# Redesigning an antibody against an alpha-crystallin B chain-like protein

The target, alpha-crystallin B chain-like protein from Dipnotetrapodomorpha: MKLDKDKFSVLLDVKHFSPEELNVKVVGDYIEVHAKHEERPDEHGYISREFHRRYMVPKGIDPAALTSALSPEGVLSITAPTKAPQVERSIPISRQEKPAVTGK

The starting antibody Fv, numbered sequentially along each chain: VH: EVQLVQSGAEVKKPGASVKVSCKASGYTFTGYDISWVRQAPGQRLEWMGYIDKGGRSTKYNEKFTGRVTITRDTSASTAYMELSSLRSEDTAVYYCARELKRGIISLPGIFDYWGQGTLVTVSS VL: DIQMTQSPSSLSASVGDRVTITCRASQDISNNLNWYQQKPGKAPKLLLYYADFLASGVPSRFSGSGSGTDYTLTISSLQPEDFATYFCQQNKSYPWTFGGGTKVEIK

All structures and binding changes here are computational predictions, not experimental observations.

## Candidate 1

Heavy K53P, heavy R102K and light Y94F give a poorer predicted binder than the start. In CDR-H3, Lys102 keeps arginine's hydrogen bond to the target's Ala64 backbone but stops packing against that residue. The other replacements give up marginal contacts, and heavy Tyr50 loses its hydrogen bond to target Lys25.

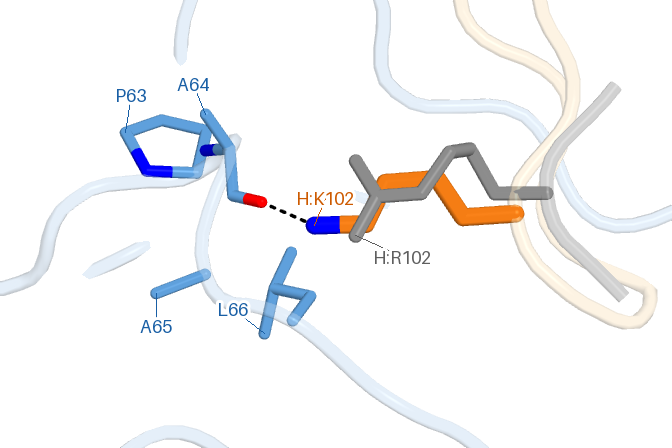
Heavy R102K near target Ala64, with the old side chain gray, the new one orange and the target blue. Here and below, any dashes link polar atoms that lie close in one sampled model; the discussion ignores those that don't recur across predictions.

## Candidate 2

Heavy I105V with light N91A and Y94F is expected to hurt. Heavy Ile105 rests against target Val26, Leu66, Thr67 and Ser68, and the shorter valine may fill that space less well. The complex cannot be modelled reliably, so this remains a guess.

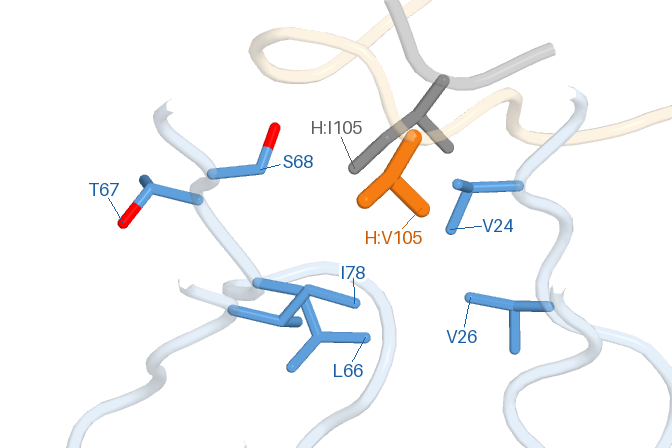
Heavy I105V beside target Val26, Leu66, Thr67 and Ser68.

## Candidate 3

With heavy P108L and light S30N, the modelled interaction gets stronger. Leu108 still packs against target Lys25 and Val27, and adds a backbone hydrogen bond with Val26, plausibly because leucine has the amide hydrogen proline lacks. In CDR-L1, Asn30 hydrogen-bonds to target Asp29, which serine only grazed. Although heavy Asp33 loses its salt bridge to Lys25, this becomes the running best.

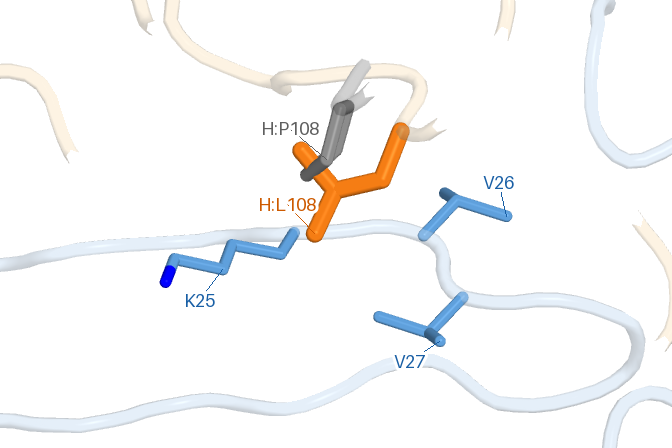
Heavy P108L along target Lys25, Val26 and Val27.

## Candidate 4

Heavy S106Y plus light F53R and N91G is far less likely to bind, by the model. Tyr106 preserves serine's backbone bonds to target Val24 and Val26, Arg53 forms a salt bridge with target Asp62, and Gly91 bonds to the target's Gly28 backbone. Heavy Tyr50 and light Tyr49 lose contacts, but that hardly explains so large a drop.

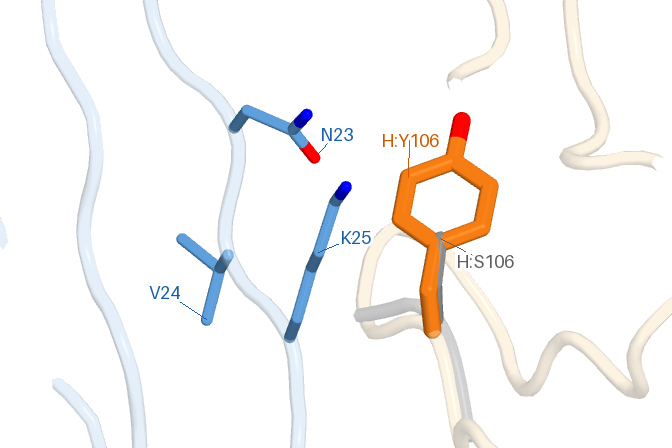
Heavy S106Y next to target Asn23, Val24 and Lys25.

## Candidate 5

Heavy K53A, light N30K and light Y49K make a much poorer predicted binder. Lys30 swaps a hydrogen bond and packing at target Asp29 for a salt bridge, while Ala53 loses only a faint contact. Framework position 49 no longer covers target Ala64, whose methyl group probably suits a ring better than a charge.

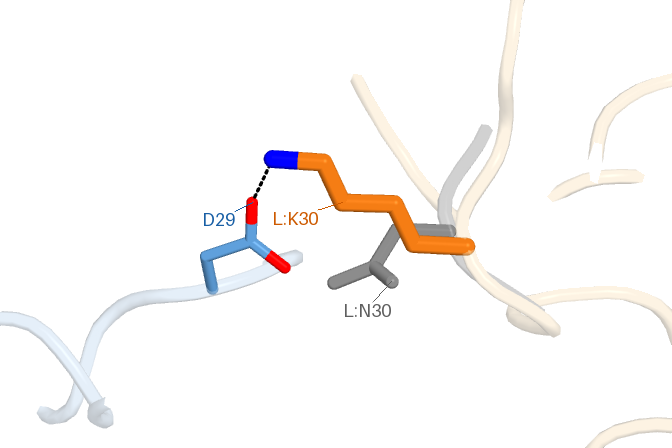
Light N30K facing target Asp29.

## Candidate 6

Heavy S106R and L108Y, with light D28Y, are expected to hurt badly. Light Asp28 had no stable contact, but both heavy positions pair with the target's strand around Val26. Bulky side chains might crowd that pairing, though no trustworthy structure emerges to check.

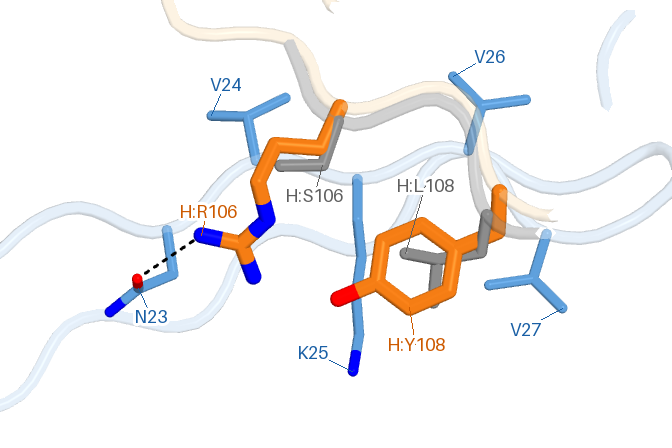
Heavy S106R and L108Y along target Asn23 to Val27.

## Candidate 7

The modelled interaction gets far weaker with heavy D52N, L107V and L108D. Again the new contacts are too uncertain to read. Asp52 only brushed the target, whereas the leucines packed against its Lys25, Val26 and Val27, so shortening one and charging the other may sacrifice nonpolar contact.

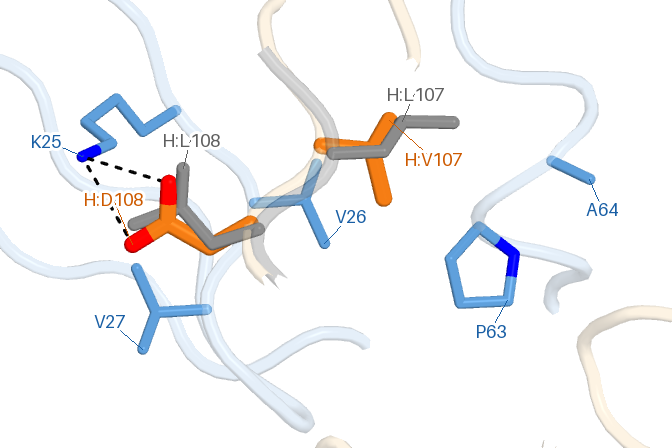
Heavy L107V and L108D near target Lys25, Val26 and Val27.

## Candidate 8

Light N32H and K92R yield a better predicted binder. His32 trades asparagine's hydrogen bond to target Asp29 for one to the Gly28 backbone. In CDR-L3, Arg92 maintains lysine's salt bridge and packing with Asp29, so the binder holds both the backbone and the charge of this target loop. The pair joins the running best.

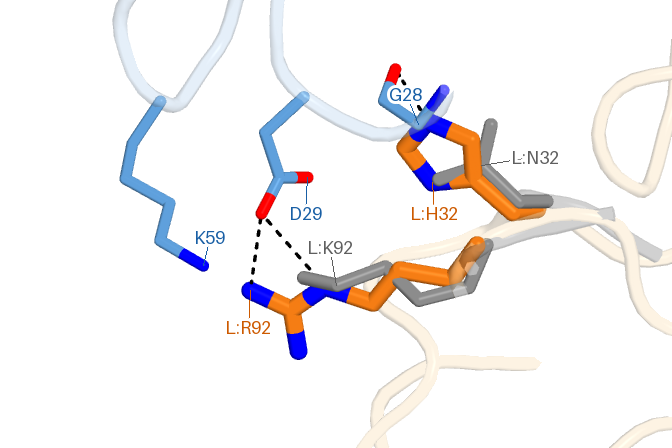
Light N32H and K92R around target Gly28 and Asp29.

## Candidate 9

Heavy R102E and L108A leave predicted binding about the same. Glu102 loses the hydrogen bond to target Ala64, while heavy Asp33 and Glu99 gain salt bridges to target Lys25. Ala108 retains leucine's packing and its backbone bond with target Val26, suggesting that a large side chain is optional here. The running best stands.

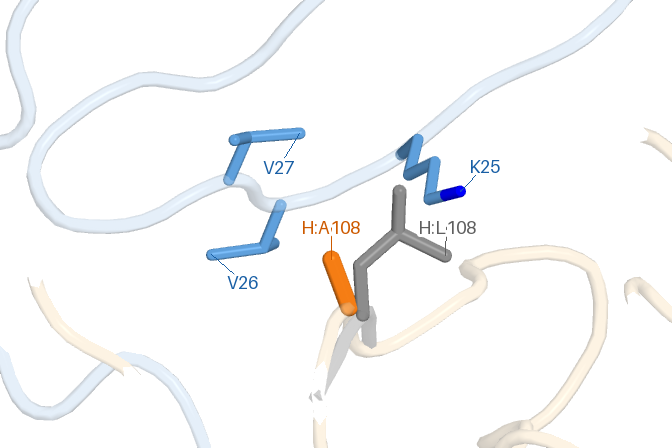
Heavy L108A against target Lys25, Val26 and Val27.

## Candidate 10

By the model, heavy L107S with light N91S is much less likely to bind. Leu107 packed against target Val26, which the small, polar serine scarcely reaches. Light position 91 skims target Gly28 either way, making the lost hydrophobic contact the likelier cause.

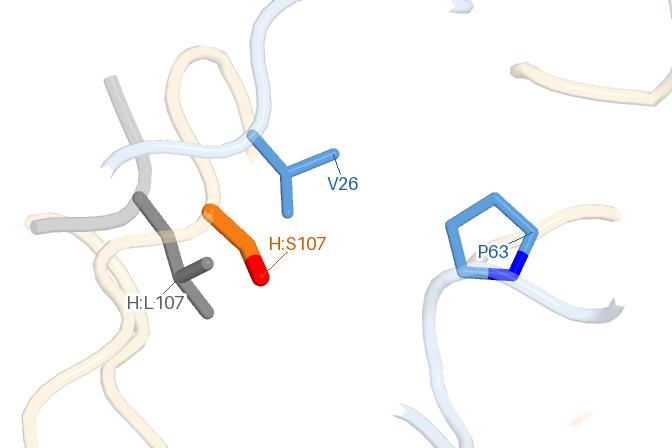
Heavy L107S near target Val26 and Pro63.

## Candidate 11

Heavy R102L, S106T and I110V are expected to help. Leu102 replaces a hydrogen bond with nonpolar packing on target Ala64. Thr106 keeps the backbone bonds to target Val24 and Val26, and its branched shape generally favors strands. Position 110 stays off the interface, and heavy Asp33 regains its salt bridge to target Lys25. All three enter the running best, their separate contributions unknown.

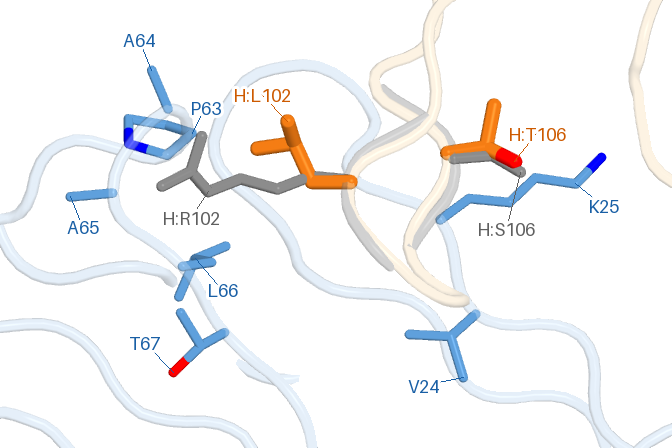
Heavy S106T and R102L with target Val24, Lys25 and Ala64.

## Candidate 12

Light Y50G and N91A weaken the modelled interaction. Tyr50, in CDR-L2, lay against the target's helical Pro63 and Ala64, and glycine has no side chain to offer them. Light His32 picks up contacts with target Pro63 and Asp29, apparently too little to compensate. Position 91 remains marginal.

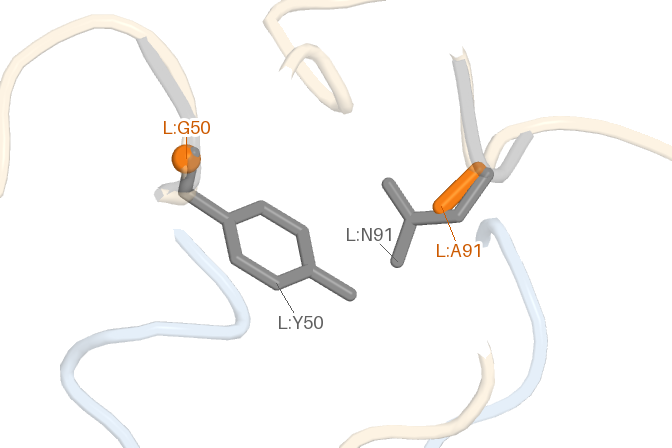
Light Y50G and N91A, with the old binder laid onto the new pose and no target residue close enough to draw.

## Candidate 13

A poorer predicted binder results from heavy L102I, heavy L108N and light R92K. Each keeps its predecessor's contacts: Ile102 with target Ala64, Asn108 with Val26 and Val27, and Lys92 with Asp29. Heavy Ile104 slips off target Val24, but the contacts give no clear explanation.

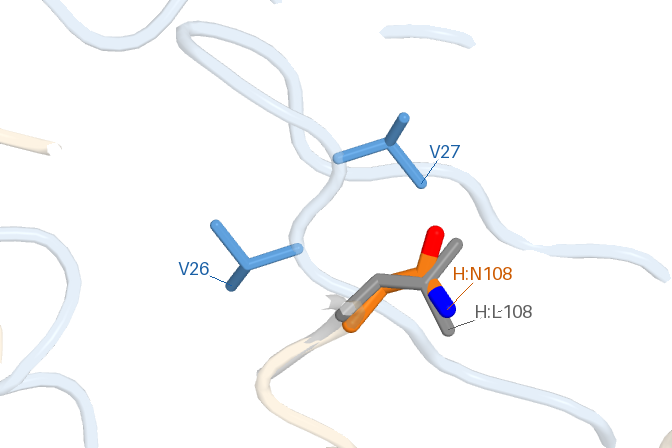
Heavy L108N beside target Val26 and Val27.

## Candidate 14

Heavy D33N and light N91Y are expected to hurt severely. Neutralizing Asp33 in CDR-H1 removes its salt bridge to target Lys25, and Tyr91 gains no real hold on target Gly28. The charge may matter, but earlier designs fared well without that bridge, so tyrosine's bulk could share the blame.

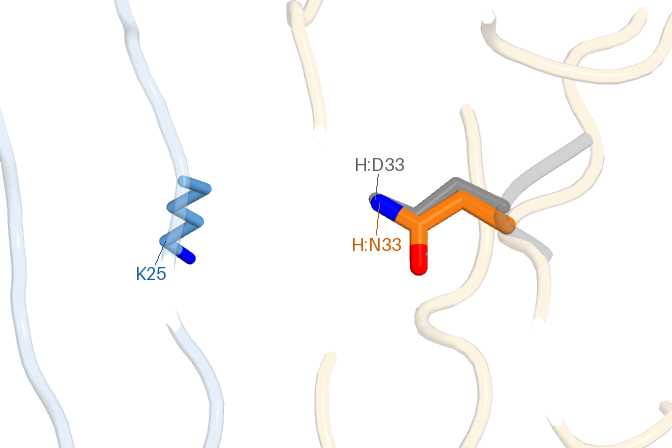
Heavy D33N opposite target Lys25.

## Candidate 15

With heavy T58A, light H32N and light W96L, the modelled interaction becomes much weaker. Asn32 still packs against target Gly28 but lacks histidine's hydrogen bond to its backbone. The other two positions have no lasting target contact before or after, though removing tryptophan could disturb support for the binding loops.

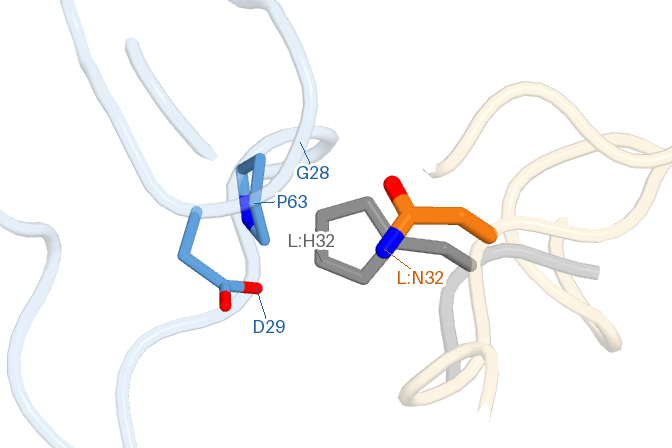
Light H32N near target Gly28, Asp29 and Pro63.

## Candidate 16

Light F53T, N91L and Y94F make the antibody more likely to bind, by the model. Thr53 keeps phenylalanine's contact with target Ala64 while withdrawing from the acidic Asp62. Phe94 packs against target Val27 as tyrosine did, Leu91 only grazes Gly28, and light Asn30 now meets target Lys59. These modest shifts do not clearly explain the gain, but the candidate becomes the running best.

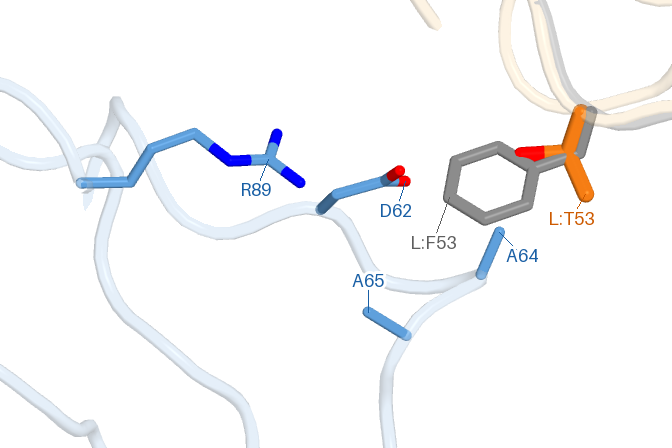
Light F53T near target Asp62 and Ala64.

## What this target wants

Candidate 16 is the best overall, a far better predicted binder than the start, with a confidently modelled interface. It carries heavy R102L, S106T, P108L and I110V, and light S30N, N32H, F53T, N91L, K92R and Y94F.

Its sequence: VH: EVQLVQSGAEVKKPGASVKVSCKASGYTFTGYDISWVRQAPGQRLEWMGYIDKGGRSTKYNEKFTGRVTITRDTSASTAYMELSSLRSEDTAVYYCARELKLGIITLLGVFDYWGQGTLVTVSS VL: DIQMTQSPSSLSASVGDRVTITCRASQDINNHLNWYQQKPGKAPKLLLYYADTLASGVPSRFSGSGSGTDYTLTISSLQPEDFATYFCQQLRSFPWTFGGGTKVEIK

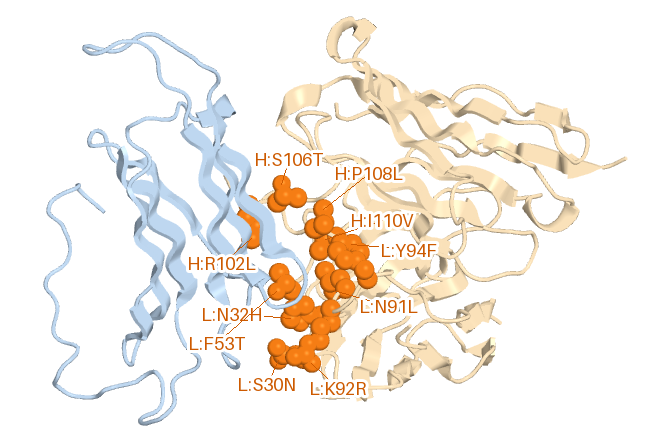
The final complex, with the target pale blue, the binder pale orange and side chains that differ from the start as orange spheres.

The predictions favor a CDR-H3 that pairs its backbone with the target strand at Val24 and Val26. That means a compact serine or threonine at heavy 106, and leucine or perhaps alanine at heavy 108. Hydrophobic heavy Ile104, Ile105 and Leu107 cover the target's Val24, Val26, Ser68 and Leu76, while heavy Leu102 and light Tyr49 and Tyr50 cover its Pro63–Ala64 patch.

Around this core, the model favors complementary polar partners: heavy Asp33 for target Lys25, light Arg92 for target Asp29, and light His32 for the target's Gly28 backbone.

It disfavors designs that shrink heavy 105 or 107, put bulk at heavy 106, place aspartate, asparagine or tyrosine at heavy 108, or remove the light tyrosines at 49 and 50. A new salt bridge is no guarantee of predicted improvement. Because every candidate combines replacements, these preferences for individual positions remain inferences.